Mutations in a nanobody against a Burkholderiaceae nuclear transport factor 2 family protein

The target is a nuclear transport factor 2 family protein from Burkholderiaceae, or possibly one domain of it.

Target sequence: MQTNTTVVQTFYDSLATGDLAKALSCLDENIEWITMWDYRANGRGPDAVAEGVLKPFVTDWKQAALVPDRFVAQDDSVISLGRFDLVHAVTGKRAVGRYAHAWTVKGGRIVRFEQFIDTLAVKNASH

Starting nanobody, numbered sequentially along the chain: EVQLVESGGGLVQAGGSLRLSCVASGIDIDTRYMAWYRQPPGNERDWVATITPFNTIYADSVKGRFTVSRDNAKNTLYLQMNSLEPEDTATYYCWDLFYRIWGQGTLVTVSS

Computed backbone of the complex, before any changes:
């Protein structure tokens, strides 16, 4: 039986290693994915996340690390804090900063994600 | 209508080489995010490698032995497997991120 923090860690680990099918399998079929930056899911579910967020993000950023360093969990909620370190594929510029992610986990699947991030750092590196 | 068809599997001795092919139809593989996975007999599917427009990322167990490449003219993804070990025995699948589809797989058996 996985803990809710373990489900979230599996998602991060899968992305970091490049196992995108496993990362997407962590998501509930009706997941709500809310972002602060411009990469947005248009609708619900893993397909919307893959199309609107994952694919454009991995296309734009030739090096990307989102590394959680602190978790706070209660009931269905997991808050992860971490740092991002990104290199843009076209401009070559680097964006470094911290993020907070709010996750909701039910039945061993992620049902909701909400991102809080330094959007200015990301936007400045993409120009 | 999108299909991925793997081929090139077979029986090979340890230390040998084999090249797998994944022919795509209904999509253009140029600049896509695609991957190779494998399922050893009686085990779960393992990630092998992911190819992006920028780079290729390999599982630690295959680094330096396996190479992924594309032939856009043939709309085909390749997995070149060198220095094969019995532990590489598995059914190999290719996968596309966008459509989240798998092929039927191709069996590789590595004998000692």
């Amino acid at each position: 039986m996985q803990t809710n923090t373990t489900v979230v860690q599996t998602f991060y680990d899968s992305l970091a290693t490049g196992d995108l099918a496993k990362a997407l399998s962590c998501l509930d079929e009706n997941i709500e994915w809310i972002t602060m930056w411009d990469y947005r899911a248009n609708g619900r579910g893993p397909d919307a996340v893959a199309e609107g967020v994952l694919k454009p993000f991995v296309t734009d950023w030739k090096q990307a690390a989102l590394v959680p360093d602190r978790f706070v969990a209660q009931d269905d909620s997991v808050i992860s804090l971490g740092r991002f370190d990104l290199v843009h594929a076209v401009t070559g510029k680097r964006a470094v900063g911290r993020y907070a992610h709010a996750w909701t986990v039910k039945g061993g699947r992620i049902v909701r994600f909400e991102q809080f991030i330094d959007t200015l750092a990301v936007k400045n590196a993409s120009h | 209508e999108v299909q991925l068809v793997e081929s090139g599997g077979g029986l090979v001795q340890a230390g040998g080489s084999l090249r797998l092919s994944c022919v795509a139809s209904g999509i253009d593989i140029d600049t896509r995010y695609m991957a190779w996975y494998r399922q050893p007999p009686g085990n779960e599917r393992d990630w092998v490698a992911t190819i992006t427009p920028f780079n290729t990322i390999y599982a630690d167990s295959v680094k330096g032995r396996f190479t992924v490449s594309r032939d856009n003219a043939k709309n085909t993804l390749y997995l070149q497997m060198n220095s094969l070990e019995p532990e590489d025995t598995a059914t190999y699948y290719c996968w596309d991120l966008f459509y989240r589809i798998w092929g039927q797989g191709t069996l590789v058996t590595v004998s000692s």

All structures and binding changes here come from computer prediction and scoring, with nothing measured in the lab.

Variant 1. N55S, in the nanobody's CDR2, leaves predicted affinity about the same. Neither Asn55 nor the smaller serine keeps a steady contact with the target, so exchanging one polar side chain for another has little to act on. Elsewhere, the nanobody's Leu97 loses its contact with target Leu54, at no evident cost. The starting design remains the current lead.

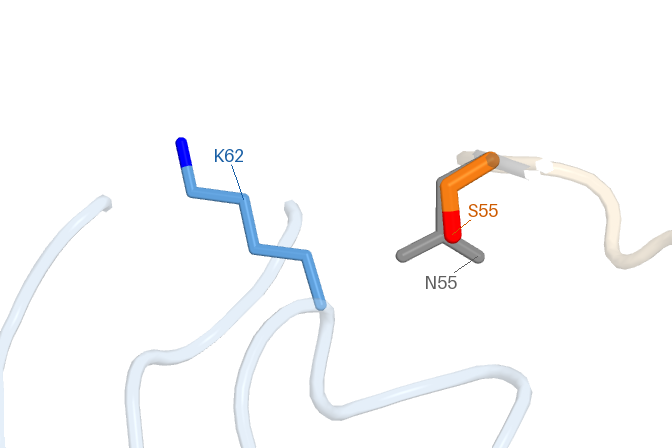
N55S is shown near target Lys62, with the old side chain in gray, the new one in orange and target residues in blue, as in all the close-ups. In every panel, a dashed line is a polar contact in that particular model; the text follows the consensus of the predictions, so the two can differ.

Variant 2. R100Y, in CDR3, is expected to reduce affinity. In the current lead, Arg100 rests against target Leu24 and forms a salt bridge with target Asp47. Arginine suits such mixed surroundings because its stem can lie on a hydrophobic neighbor while its tip pairs with an acid. Tyrosine has no positive charge, which may explain the decline, although the variant cannot be placed reliably enough to read its contacts. Arg100 stays.

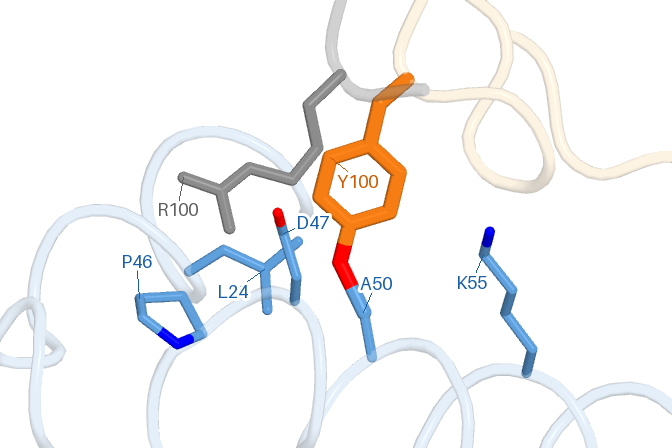
R100Y is shown with target Leu24, Pro46, Asp47, Ala50 and Lys55.

Variant 3. With L97E, also in CDR3, predicted affinity is far lower. The nanobody's Leu97 lies against Leu20 and Leu54, hydrophobic side chains on the target's helices. The glutamate variant has no dependable binding geometry, so the explanation is an inference: a carboxylate pressed against leucines would give up its surrounding water and receive no hydrogen bonds from them in return. The mutation is discarded.

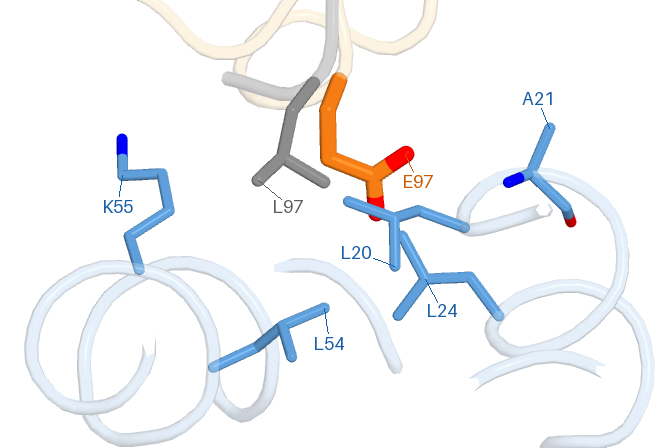
L97E is shown with target Leu20, Ala21, Leu24, Leu54 and Lys55, with the variant overlaid on the earlier design's pose.

Variant 4. R100K is inferior to the current lead by the score. Lysine preserves the positive charge that CDR3 Arg100 presents to target Asp47, yet the model cannot settle on a trustworthy arrangement of the complex. Charge alone therefore seems insufficient. Arginine reaches farther and ends in a flat group that can donate hydrogen bonds in several directions, which may help it meet Asp47 while still touching target Leu24. Arginine is retained.

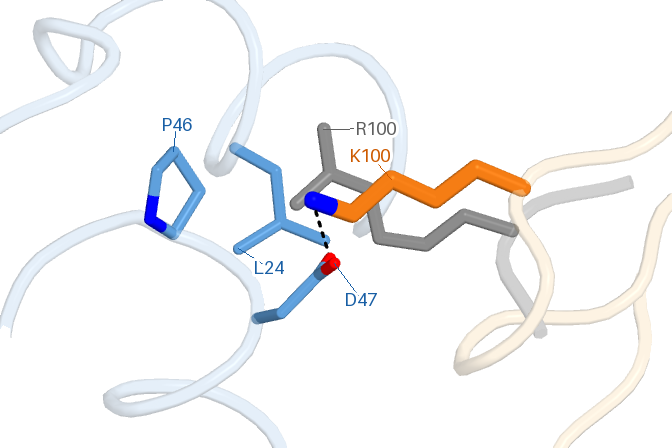
R100K is shown with target Leu24, Pro46 and Asp47.

Variant 5. The CDR3 mutation F98L is roughly level with the current lead by the score. Phe98 lies along target Glu51 and Lys55, whereas the smaller leucine keeps only the Glu51 contact. Meanwhile the nanobody's Tyr33 picks up packing against target Lys55 and a hydrogen bond to target Thr59, and its Leu97 lets go of target Leu54. These shifts may offset one another, and the ring at position 98 appears dispensable. With no clear gain, Phe98 stays.

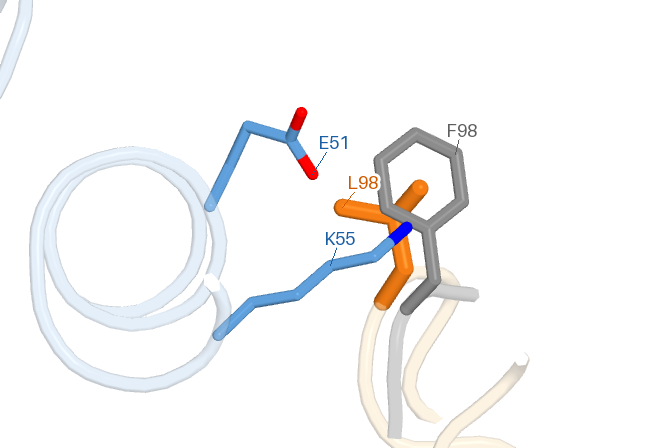
F98L is shown with target Glu51 and Lys55.

Variant 6. L97I is expected to leave affinity essentially unchanged. Isoleucine keeps this CDR3 position's contacts with target Leu20 and Leu54 and also touches target Leu24. The two side chains are equal in size and similarly hydrophobic, so they probably cover this patch about equally well. An added contact does not always amount to a predicted improvement. The starting design is still the current lead.

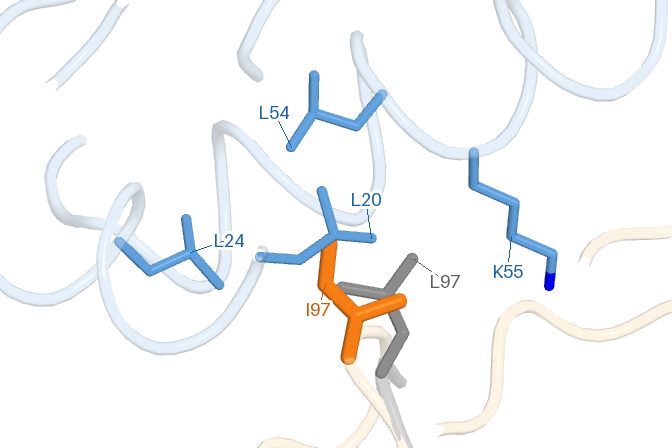
L97I is shown with target Leu20, Leu24, Leu54 and Lys55.

Variant 7. F54Y, in CDR2, is expected to enhance affinity greatly. The nanobody's Phe54 sits against target Lys62, on a strand, and Ala89, in a loop. Tyrosine preserves both contacts, adds packing against target Thr59 and forms a hydrogen bond to that residue's backbone. Its hydroxyl plausibly supplies a polar anchor without sacrificing the ring.

The changes extend beyond CDR2. The nanobody's Arg100 now packs against target Asp47 and Ala50 and gains a salt bridge with Glu51. Its Tyr33 loses a hydrogen bond to the backbone of target Val58, and its Trp47 stops packing against target Gly18. The benefit may therefore come partly from a resettling of the whole interface. This variant becomes the current lead.

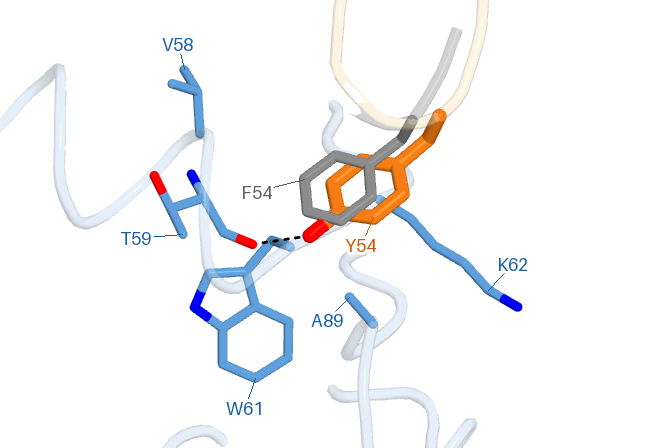
F54Y is shown with target Val58, Thr59, Trp61, Lys62 and Ala89.

Variant 8. Predicted affinity is higher with L97F. In the current lead, CDR3 Leu97 touches only target Leu20, while phenylalanine spreads across Leu20, Leu24, Ala50, Leu54 and Lys55. The broad ring seems to fill this largely hydrophobic patch more completely than leucine or isoleucine does, and the hydrocarbon stem of a lysine can serve as packing surface too. Elsewhere, the nanobody's Thr50 gains packing against target Gly18 and its Ile57 against target Thr17, while its Arg100 loses packing against Asp47 but keeps the salt bridge. L97F joins F54Y in the current lead.

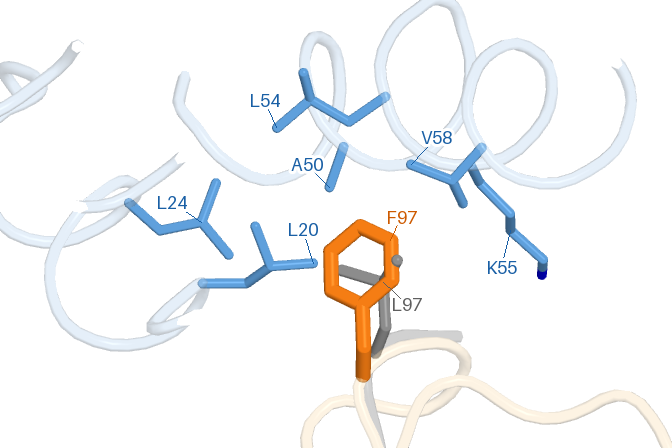
L97F is shown with target Leu20, Leu24, Ala50, Leu54, Lys55 and Val58.

Variant 9. Y33N, in CDR1, is far inferior by the score. The nanobody's Tyr33 packs against target Leu20 and Val58, and asparagine only grazes them. A short polar amide offers neither the reach nor the nonpolar face of an aromatic ring, so it probably leaves these hydrophobic residues poorly covered. Tyr33 is kept.

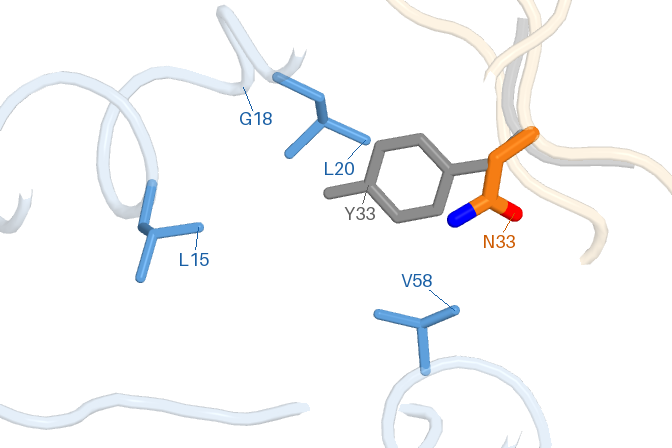
Y33N is shown with target Leu15, Gly18, Leu20 and Val58.

Variant 10. T31G, also in CDR1, makes little difference to predicted affinity. Thr31 has no lasting contact with the target, and neither does the glycine that replaces it. Glycine can make a loop more flexible, but any such effect does not register here. The current lead keeps its threonine.

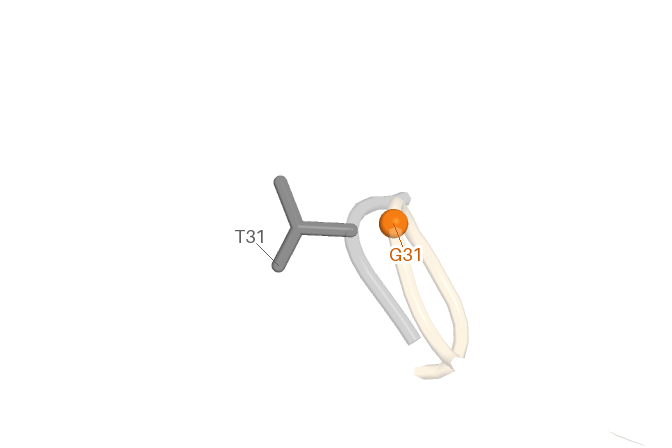
T31G is shown with no target residue close enough to be drawn.

Variant 11. F97V is expected to reduce affinity sharply. It removes the CDR3 ring that spans target Leu20, Leu24, Ala50, Leu54 and Lys55, and the resulting complex is too uncertain to interpret in detail. Valine is hydrophobic, but it is smaller than leucine, isoleucine or phenylalanine and probably cannot reach across the patch. Size appears to matter here along with nonpolar character. Phe97 remains.

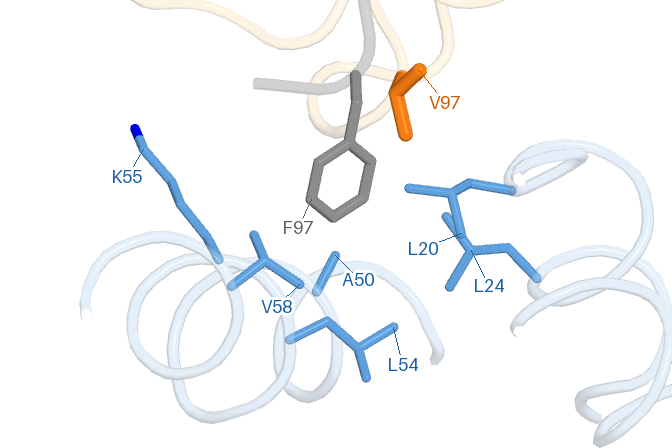
F97V is shown with target Leu20, Leu24, Ala50, Leu54, Lys55 and Val58.

Variant 12. For Y33R, predicted affinity is much lower. The model finds no convincing way to dock the variant, so nothing can be said of the arginine's contacts. Arginine has the length that asparagine lacks, but it would bring a flexible, charged side chain to where the CDR1 tyrosine meets target Leu20 and Val58. Together, the two substitutions suggest that this site prefers a broad, uncharged ring. The current lead keeps Tyr33.

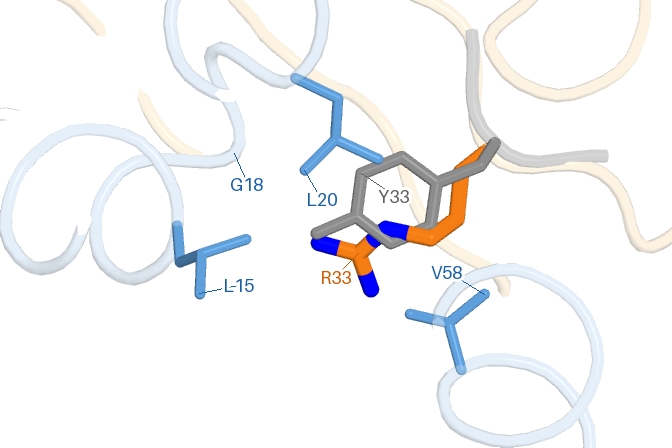
Y33R is shown with target Leu15, Gly18, Leu20 and Val58, with the variant superimposed on the earlier design's pose.

Variant 13. By the score, F97D is far inferior to the current lead. Aspartate replaces the ring that covers target Leu20, Leu24, Leu54 and their neighbors, and no reliable binding mode emerges. It likely combines the drawbacks of valine and glutamate at this CDR3 position, being both too short to span the patch and costly to bury. Target Lys55 is nearby, but its opposite charge apparently rescues neither acidic substitution. The mutation is not carried forward.

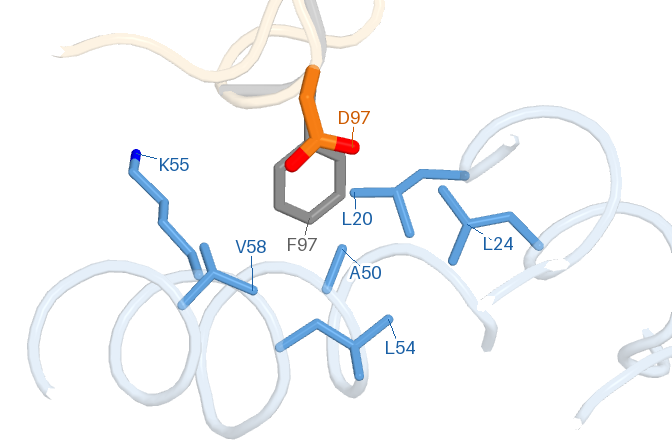
F97D is shown with target Leu20, Leu24, Ala50, Leu54, Lys55 and Val58, with the variant laid over the earlier design's pose.

Variant 14. R100I gives a much lower predicted affinity. In the current lead, CDR3 Arg100 packs against target Leu24 and Ala50 and forms salt bridges with Asp47 and Glu51. Isoleucine retains only the Leu24 contact. The nanobody's Trp47 regains packing against target Gly18, and the backbone of its Phe98 forms a hydrogen bond to target Lys55, but these do not compensate. Alongside the tyrosine and lysine results, this suggests that the site needs arginine's charge, reach and shape together. Arg100 stays.

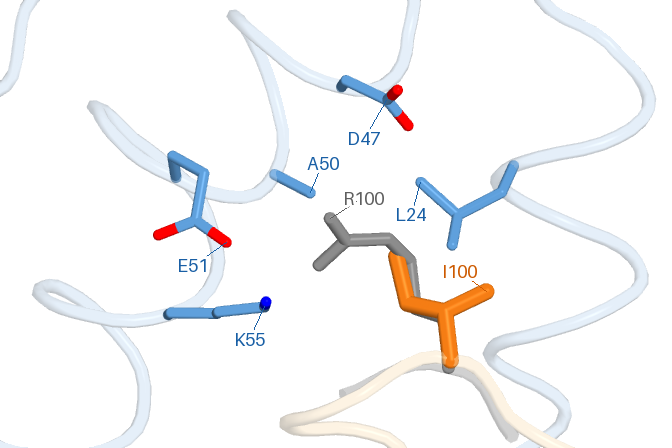
R100I is shown with target Leu24, Asp47, Ala50, Glu51 and Lys55.

Variant 15. R32H, in CDR1, is superior to the current lead by the score. Neither arginine nor histidine makes a steady contact with the target from this position, so direct contacts do not explain the result. New packing appears elsewhere, between nanobody Trp47 and target Gly18, nanobody Trp95 and target Leu24, and nanobody Arg100 and target Glu51. An indirect effect on the loop's shape or the nanobody's seating is possible but unproven. The current lead now carries R32H, F54Y and L97F.

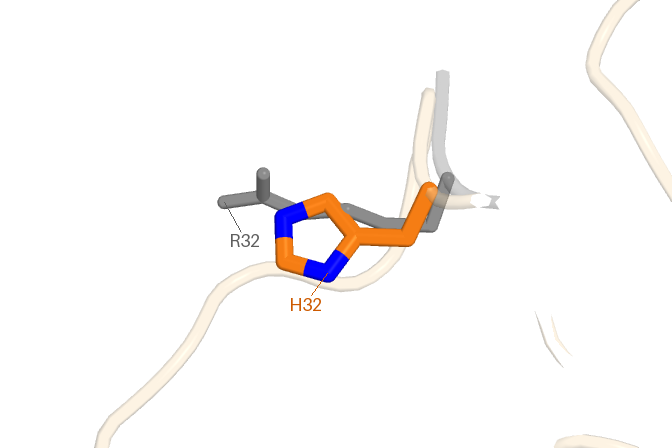
R32H is shown with no target residue near enough to be drawn.

Variant 16. W95Q, at the base of CDR3, is expected to reduce affinity substantially. The nanobody's Trp95 covers target Leu20, Ala21 and Leu24, whereas glutamine merely brushes Ala21. The nanobody's Phe97 also loses its contact with target Lys55, and its Arg100 loses both packing and the salt bridge with target Glu51. The large indole probably covers the hydrophobic helix surface and helps hold the rest of CDR3 in place, roles that a slimmer polar side chain fills poorly. Trp95 is retained.

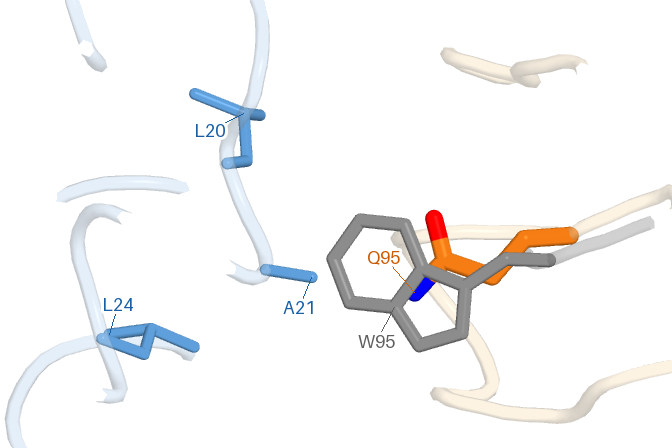
W95Q is shown with target Leu20, Ala21 and Leu24.

The best design overall is variant 15, which combines R32H, F54Y and L97F. Its predicted affinity is far higher than that of the starting nanobody, and its interface is modelled with confidence.

Final sequence: EVQLVESGGGLVQAGGSLRLSCVASGIDIDTHYMAWYRQPPGNERDWVATITPYNTIYADSVKGRFTVSRDNAKNTLYLQMNSLEPEDTATYYCWDFFYRIWGQGTLVTVSS

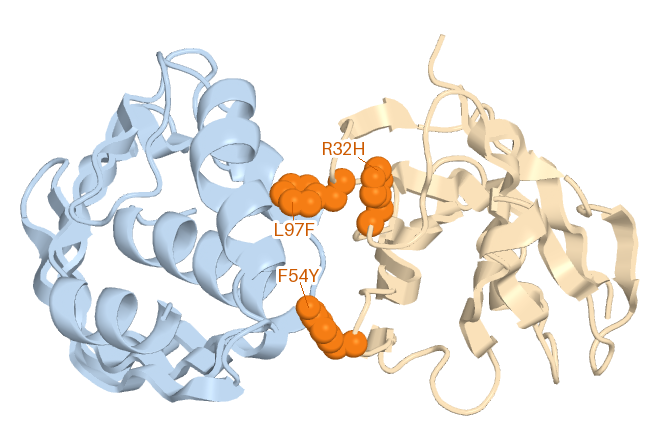
The final complex is shown with the target in pale blue, the nanobody in pale orange and the side chains that differ from the start as orange spheres.

Against this target, the predictions favor large aromatic side chains over the hydrophobic helix surface formed by Leu20, Ala21, Leu24, Leu54 and Val58. The nanobody supplies them through Tyr33, Trp95 and Phe97. Beside that surface, the target's acidic Asp47 and Glu51 are best served by arginine at nanobody position 100. At nanobody position 54, tyrosine is favored over phenylalanine, although the final model shows only its packing against target Lys62, so the earlier hydrogen bond to Thr59 is an uncertain explanation.

The nanobody's Tyr37, Trp47, Thr50 and Trp102 complete the interface along target Thr17 to Ala21. Tyr37 forms hydrogen bonds to Asp19 and the Ala21 backbone, and Thr50 forms one to the Gly18 backbone, but none of these nanobody positions is tested by mutation. Nanobody positions 31, 55 and 98 tolerate the substitutions tried, and histidine is favored at 32 despite making no steady contact. The predictions argue against small or charged residues at 97, asparagine or arginine at 33, glutamine at 95, and replacing Arg100, even with lysine.